Fitting a nanobody to a Bacillota phosphoesterase

The site on this Bacillota phosphoesterase mixes oily side chains from helices and strands with loops rich in asparagine and other polar groups. A binder has to cover the nonpolar surface without leaving buried polar atoms short of hydrogen bonds. All structures and binding effects here are predictions from a model, not laboratory findings.

Target sequence: MRIGIISDTHIHRHSERLIEFVNRYMENVDMIIHAGDFTSIEVVNVLMKYNNFIGVFGNNDNESIRSVLRDKEILRIMGYKIGIFHGHGEGKTTLERAYDKFKEDRVDIIIFGHSHQPLITTKNKTLMLNPGSPTYKRKGRWYSYILLELKEDGINVAIKFLNK

Starting nanobody: QVQLVESGGGLVQAGDSLRLACAASGITLNKYNVGWFRQAPGKEREYIARIAAYVDITYYADSVKGRYTISRDNAKNTAYLQMNSLKPEDTANYYCAAARKLKRGGSPSGWAYWGQGTQVTVSS

Co-folded model of the target and the binder:
Amino acid sequence: MRIGIISDTHIHRHSERLIEFVNRYMENVDMIIHAGDFTSIEVVNVLMKYNNFIGVFGNNDNESIRSVLRDKEILRIMGYKIGIFHGHGEGKTTLERAYDKFKEDRVDIIIFGHSHQPLITTKNKTLMLNPGSPTYKRKGRWYSYILLELKEDGINVAIKFLNK
Amino acid sequence: QVQLVESGGGLVQAGDSLRLACAASGITLNKYNVGWFRQAPGKEREYIARIAAYVDITYYADSVKGRYTISRDNAKNTAYLQMNSLKPEDTANYYCAAARKLKRGGSPSGWAYWGQGTQVTVSS
Repeated sequence: MRIGIISDTHIHRHSERLIEFVNRYMENVDMIIHAGDFTSIEVVNVLMKYNNFIGVFGNNDNESIRSVLRDKEILRIMGYKIGIFHGHGEGKTTLERAYDKFKEDRVDIIIFGHSHQPLITTKNKTLMLNPGSPTYKRKGRWYSYILLELKEDGINVAIKFLNK
Repeated sequence: QVQLVESGGGLVQAGDSLRLACAASGITLNKYNVGWFRQAPGKEREYIARIAAYVDITYYADSVKGRYTISRDNAKNTAYLQMNSLKPEDTANYYCAAARKLKRGGSPSGWAYWGQGTQVTVSS
């Protein structure tokens, strides 16, 4: 099963850039996951029209977005347990906040965002995934997203870096 | 062998409510997006609602938003469409569909499995 992972798109108006991104880079995935900070309800509505979209809200998402998304999700796919949380909050690092959000849930994979730093690492046997942003780079060199492949015998995961 | 079977259609009056069911066999429905479409006579098939795989994240077309509610019962392997405040323009053949692959939901080619449909007729 192939999952496209994005976060922190920060699109305030007009979703055409996101539709073109999905058409170009996500055509062979089974699901899109967005880990928060959309930041327009138009972007959420566009993604909702796709037949397999899952999202959580981030700290920059307004009440319109928060009324249709939750702050966390837990998925069970092919025997893998996947937590999704933006990673916002106070104290600790973004990674620590994302990890602690699921401490009682025994998840295999945590997908988060917020820092805009693309990252694949482990913490206490949990796979930690931050896709960065496909449409918004702060002082960074690259736009980014993650492709995650769930297989019966393991996981393939890759950060994709784009100049766009 | 995968089957989707719609039920619960019928003849009702404007303002009535109706609940459609989509019973699945040969797949675990929770692993699939479930969509509802409708087709009025002489019109193209309309994408009206979807519930996402694994979670209760939903979509509704503007034509039904606020009146229709999609849900799923994983224990019964069944999806539902609750239709309230029905209008004569809601008269159509209603189809459920299921898919795993990412596609824009408005395209019928994005859906792998289809039911045979159930007729809903809303009289004045």

Residues are numbered sequentially along each chain, without an antibody numbering scheme. Every change is made in the nanobody, and each mutant is compared with the reference, the best design so far.

1. What does Lys101→Tyr do in CDR3? The lysine hydrogen-bonds to target Asn51 through its backbone. Result: Computed binding goes down, and the mutant has no reliable placement. Tyrosine has the same backbone, so the added ring or lost charge is probably responsible.

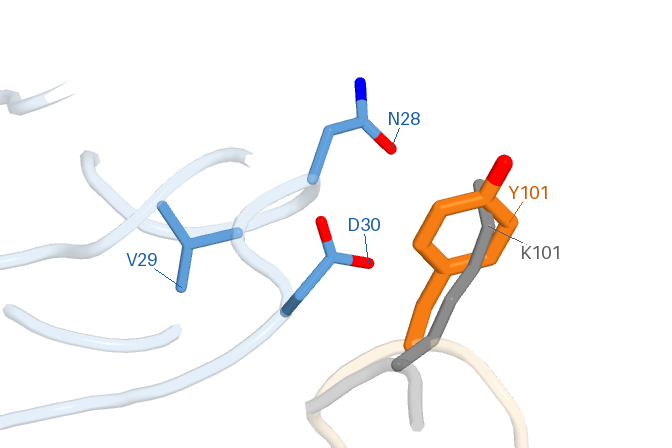
Lys101→Tyr near target Asn28, Val29 and Asp30, with the old side chain gray, the new one orange and target residues blue. These views use one predicted model apiece and draw its polar contacts as dashes; the description keeps to bonds found in a majority of the models.

2. How does Val55→Arg fare in CDR2? The valine rests against target Ile54. Result: The mutant is inferior by the score, with an uncertain binding position. A long, charged side chain may suit this nonpolar contact poorly.

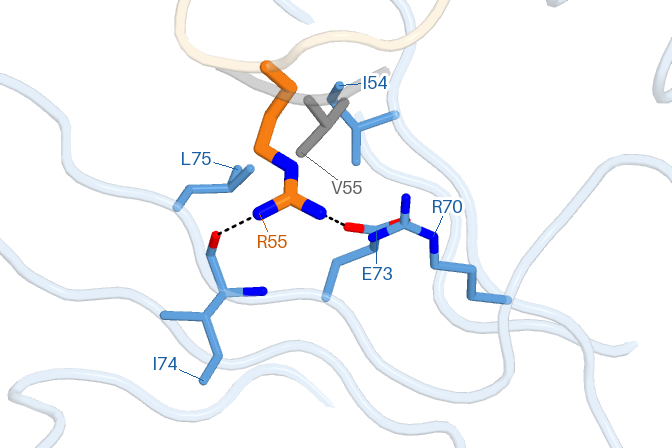
Val55→Arg near target Ile54, Arg70 and Glu73.

3. What follows from Tyr59→Arg in CDR2? The ring lies against target Met48 and Lys49. Result: Computed binding is about level, and the reference stays. Arginine keeps only the Met48 contact, suggesting that packing on Lys49 matters little from this position.

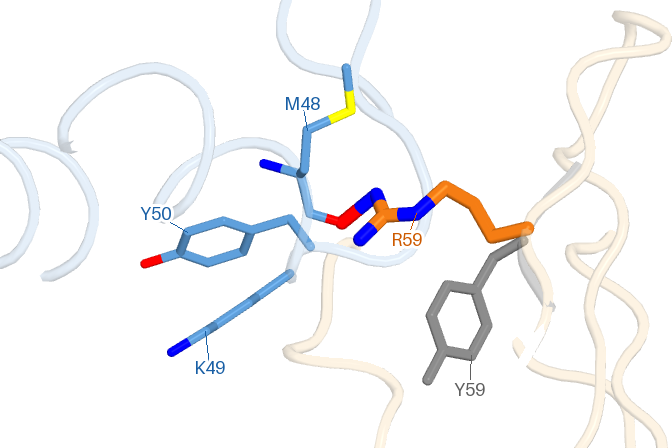
Tyr59→Arg beside target Met48 and Lys49, with the old binder overlaid on the new pose.

4. What about Arg100→His/Leu102→Trp in CDR3? Arg100 grazes target Asp30. Leu102 contacts target Val29, Asp30, Ile32, Tyr50 and Asn52, and forms a backbone hydrogen bond with Val29. Result: The pair comes out behind in the prediction, with no dependable pose. Tryptophan may be too bulky, but the loss of arginine could also contribute.

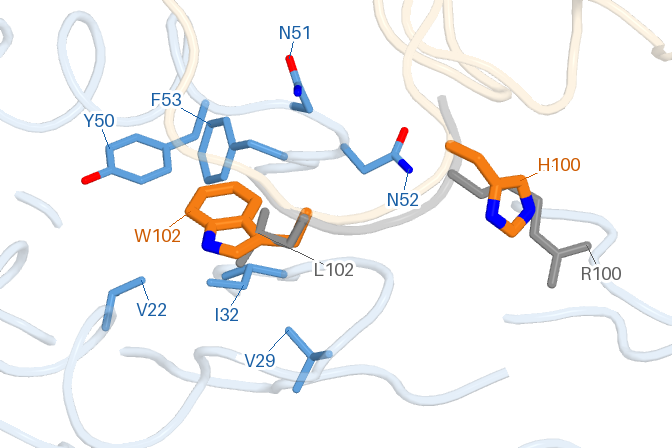
Arg100→His/Leu102→Trp, with target Val29, Ile32 and Tyr50.

5. How does Ile57→Asp affect CDR2? The isoleucine packs against target Ile54. Result: Computed binding falls, and the model cannot place the mutant with confidence. Aspartate's short side chain may bring its charge too close to nonpolar surface.

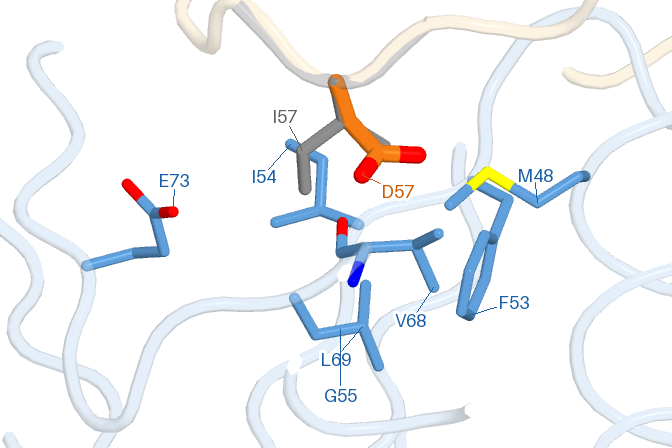
Ile57→Asp near target Ile54 and Glu73, with the mutant overlaid on the earlier pose.

6. How does Ile57→Glu affect the same contact with target Ile54? Result: This mutant is superior by the score and becomes the reference. Glutamate still packs on Ile54, perhaps because its extra methylene holds the charge farther out than aspartate can. Binder Ala52 gains contact with target Asn52, and binder Val55 and Leu102 with target Met31. These may offset the like charge of nearby target Glu73.

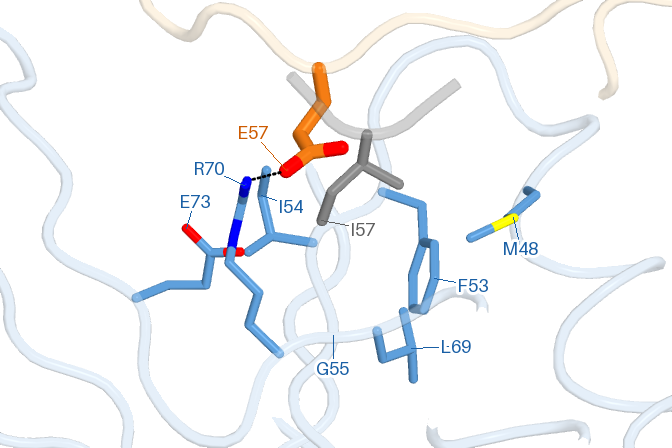
Ile57→Glu near target Ile54, Arg70 and Glu73.

7. What does Asn33→Glu/Gly106→Ser do? Asn33, in CDR1, touches target Asn51 and Asn52 and hydrogen-bonds to the latter. Gly106, in CDR3, brushes target Lys49. Result: Computed binding drops sharply, and no clear pose emerges. Glutamate lacks asparagine's side-chain hydrogen-bond donor, a possible cause, though serine's share is unknown.

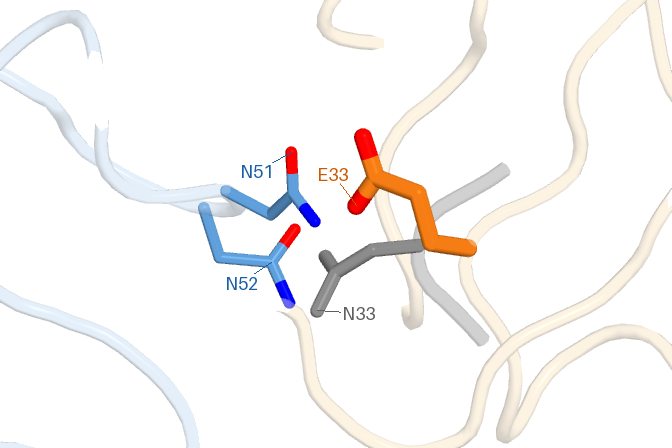
Asn33→Glu beside target Asn51 and Asn52.

8. What happens with Arg104→Pro in CDR3? The arginine lies on target Tyr50. Result: The mutant comes out far behind in the prediction and has no trustworthy placement. Proline restricts the backbone, which may be awkward with the loop's present neighbouring residues.

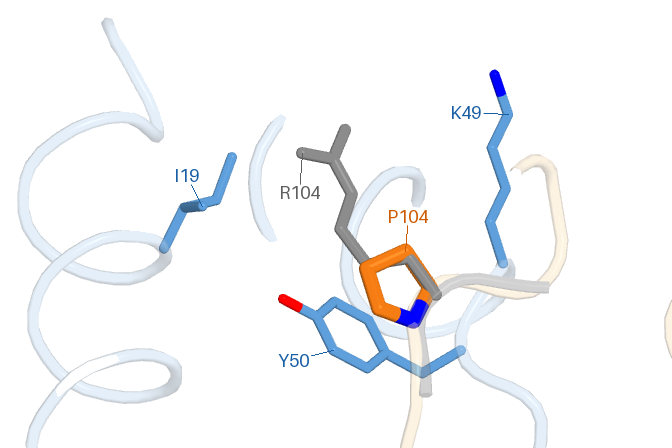
Arg104→Pro near target Lys49 and Tyr50.

9. How does Leu102→Phe compare? The leucine now touches target Val29, Asp30, Met31, Ile32, Tyr50 and Asn52. Result: It is inferior by the score. Phenylalanine keeps those contacts and the backbone bond to Val29, and also reaches target Val22 and Phe53. The contacts do not explain the decline.

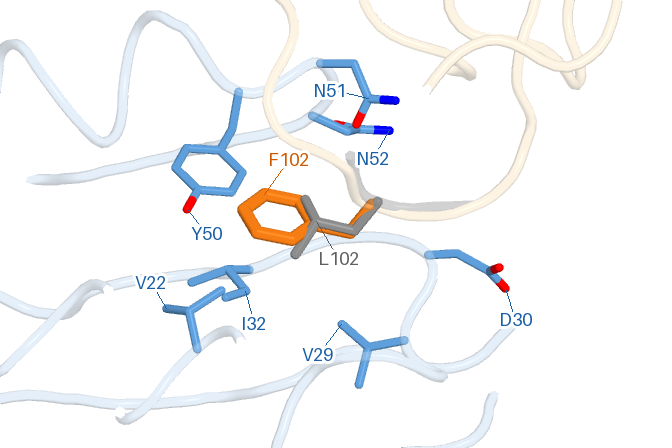
Leu102→Phe among target Val22, Val29, Ile32 and Tyr50.

10. What comes of Ala52→Pro/Arg104→Gly? Ala52, in CDR2, meets target Asn52, while Arg104 meets target Tyr50. Result: Computed binding goes down steeply, with no credible pose. Stiffening one loop or loosening the other could disturb the fit, and glycine has no side chain to lay on Tyr50.

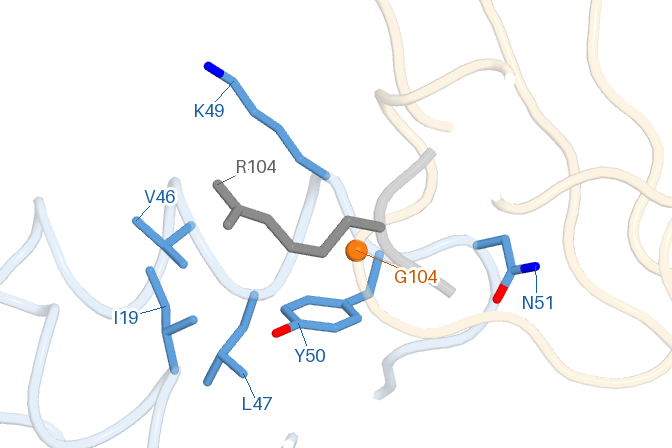
Arg104→Gly near target Lys49 and Tyr50, with the mutant overlaid on the earlier pose.

11. What is the effect of Asn33→Ile/Ala53→Ser/Tyr54→Met? Asn33 hydrogen-bonds to target Asn52. In CDR2, Ala53 skims target Met31 and Asn52, and Tyr54 covers target Met1, Ile77 and Met78. Result: The mutant is far inferior by the score, and its position is unresolved. Losing the amide or the aromatic ring could each be costly.

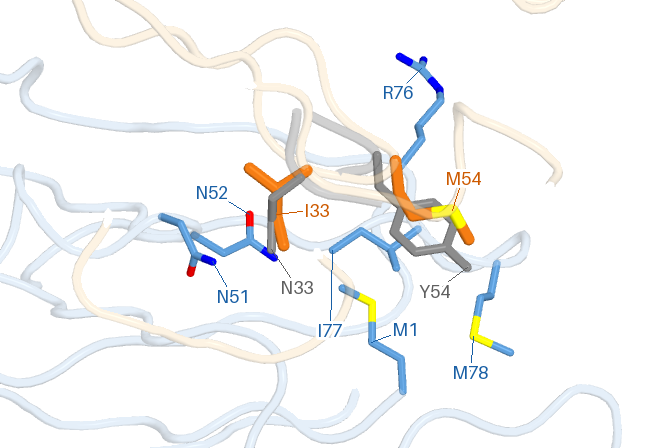
Asn33→Ile and Tyr54→Met, with target Met1, Asn52 and Ile77.

12. How does Ala53→Lys/Tyr59→Asn/Leu102→Arg fare? Ala53 lightly touches target Met31 and Asn52, Tyr59 lies on target Met48 and Lys49, and Leu102 sits among target Val29, Ile32 and Tyr50. Result: It falls far behind in the prediction, without a reliable pose. Burying a charge at 102 is a plausible cause, though that change is not isolated.

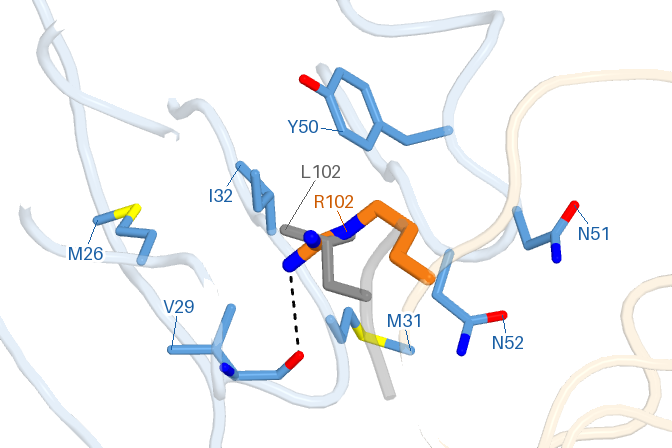
Leu102→Arg near target Val29, Ile32 and Tyr50.

13. What about Ala52→Gln/Lys103→Tyr/Arg104→Glu? Ala52 contacts target Asn52, the Lys103 backbone hydrogen-bonds to target Asn51, and Arg104 contacts target Tyr50. Result: Computed binding is much lower, and placement is uncertain. Crowding at 52 or the altered charge of CDR3 might be responsible.

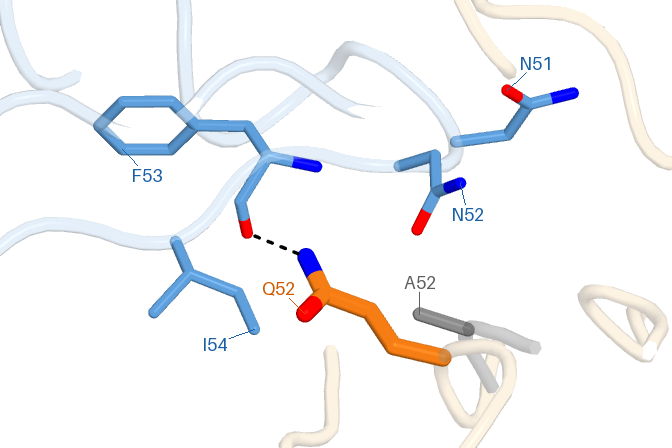
Ala52→Gln near target Asn51, Asn52 and Phe53.

14. What does Leu102→Phe/Arg104→Pro/Gly106→Leu do to CDR3? Leu102 occupies the pocket around target Ile32, Arg104 rests on target Tyr50, and Gly106 hardly reaches target Lys49. Result: The mutant comes out ahead in the prediction, and all three changes are carried forward. Phe102 packs against target Val22, Ile32, Tyr50 and Phe53, with backbone bonds to Val29 and Asp30. Pro104 lies on target Tyr50 and Leu106 on Lys49. Binder Arg100 gains a salt bridge to target Asp30, while binder Asn33 and Ala52 lose packing on target Asn52, and binder Arg50 on target Asn51. Phe102 and Pro104 each fare worse alone, so the combination may favor a different loop fit. Leu106 has no separate test.

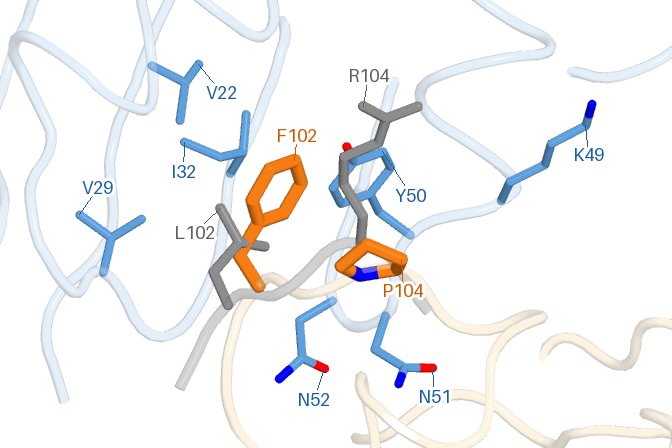
Leu102→Phe and Arg104→Pro, with target Val22, Ile32 and Tyr50.

15. What follows from Asn30→Ser/Ala53→Ile? Binder Asn30, in CDR1, has no lasting target contact, and Ala53 only grazes target Asn52. Result: Computed binding goes up, making this the reference. Neither new side chain touches the target consistently, but binder Tyr54 gains packing on target Asn52. The benefit may be indirect, through loop shape, and could come from either change.

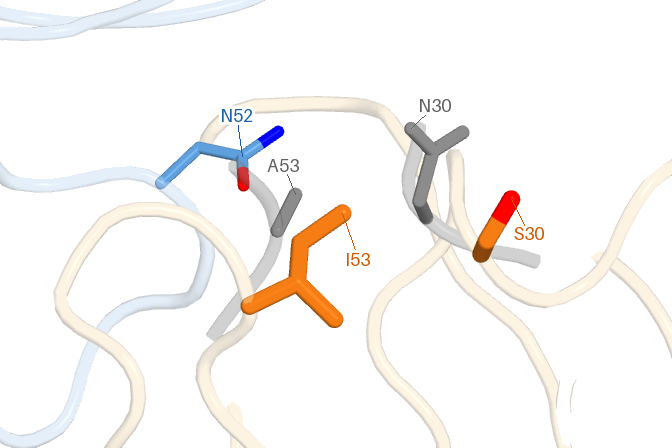
Asn30→Ser/Ala53→Ile, with target Asn52.

16. How does Glu57→Leu compare? The glutamate now makes only glancing contact with target Arg70. Result: The mutant is inferior by the score. Leucine finds no stable contact, and binder Phe102 loses its packing on target Met31. A long acidic side chain may suit this exposed position near Arg70 better.

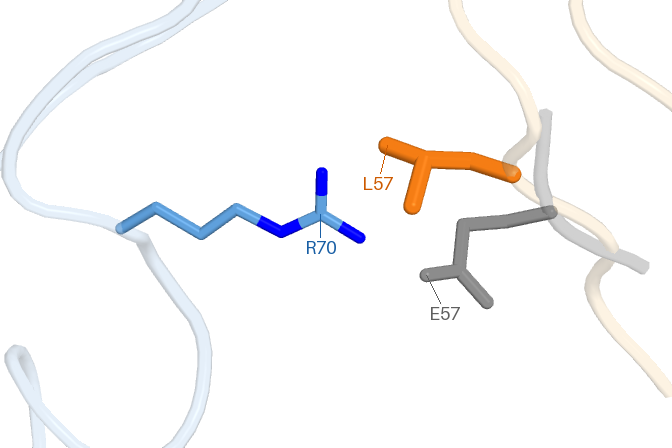
Glu57→Leu near target Arg70.

17. What happens with Arg50→Thr/Lys101→Tyr/Phe102→Ile? Arg50, in CDR2, hydrogen-bonds to the backbone of target Met48. Lys101 forms a salt bridge with target Asp30, and Phe102 fills the nonpolar pocket. Result: Computed binding declines greatly, leaving no convincing pose. Threonine's shorter reach, the lost charge and a smaller pocket residue could all contribute.

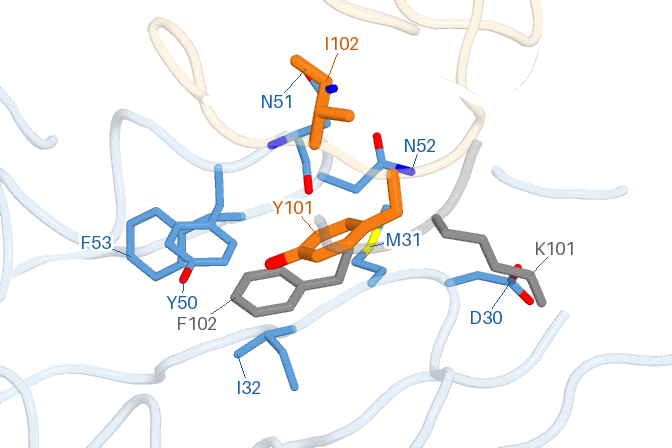
Lys101→Tyr and Phe102→Ile near target Asp30, Ile32 and Tyr50, with the mutant overlaid on the earlier pose.

18. What does Tyr54→Phe/Lys103→Ala/Gly105→Asn do? Tyr54 contacts target Met1, Met31, Asn52 and Ile77. Lys103 and Gly105 make backbone hydrogen bonds with target Asn51 and Lys49, respectively. Result: The mutant comes out far behind in the prediction, with a doubtful placement. Replacing glycine may distort the bonded backbone, although the missing hydroxyl or lysine side chain could matter too.

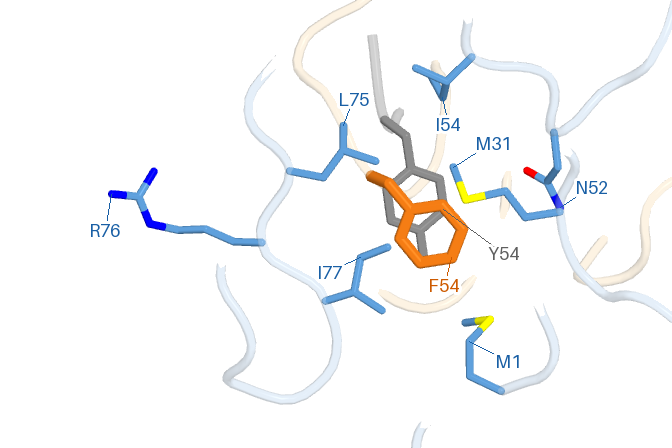
Tyr54→Phe near target Met1, Met31, Asn52 and Ile77.

The best design overall is mutant 15, which carries Asn30→Ser/Ala53→Ile/Ile57→Glu/Leu102→Phe/Arg104→Pro/Gly106→Leu. It is far superior to the start by the score, and its interface is predicted with confidence.

Final nanobody: QVQLVESGGGLVQAGDSLRLACAASGITLSKYNVGWFRQAPGKEREYIARIAIYVDETYYADSVKGRYTISRDNAKNTAYLQMNSLKPEDTANYYCAAARKFKPGLSPSGWAYWGQGTQVTVSS

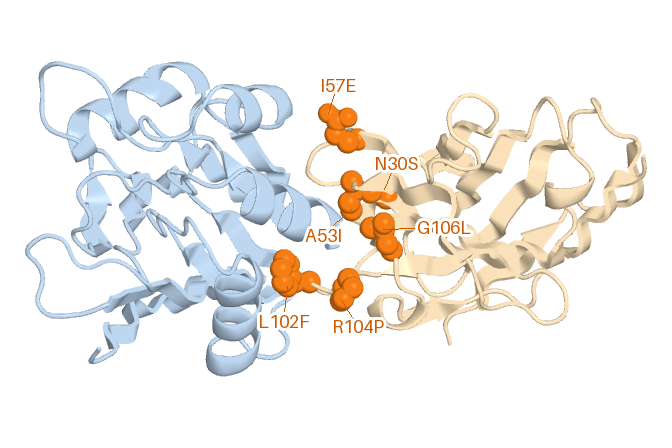
The final complex, with the target pale blue, the binder pale orange and side chains that differ from the start as orange spheres.

For this target, the predictions favor a CDR3 that pairs its backbone with target Val29, Asp30, Lys49 and Asn51 while placing a hydrophobic side chain at 102 among target Val22, Ile32, Tyr50 and Phe53. Phenylalanine is favored there in company with Pro104 and Leu106, which cover target Tyr50 and Lys49. Positive side chains at binder 100 and 101 complement target Asp30.

Around this core, the best model keeps binder Asn33 bonded to target Asn52, binder Arg50 bonded to the target Met48 backbone, and binder Tyr54 and Trp111 against target Ile77 and Asn51, respectively. Position 57 prefers glutamate among the residues tried, and 59 accepts tyrosine or arginine.

The predictions argue against arginine at 55, aspartate or leucine at 57, tyrosine at 101, and introducing Phe102 or Pro104 alone. Tryptophan or arginine at 102 and replacements for Asn33, Tyr54 or Gly105 also look risky, although that evidence comes only from combined changes.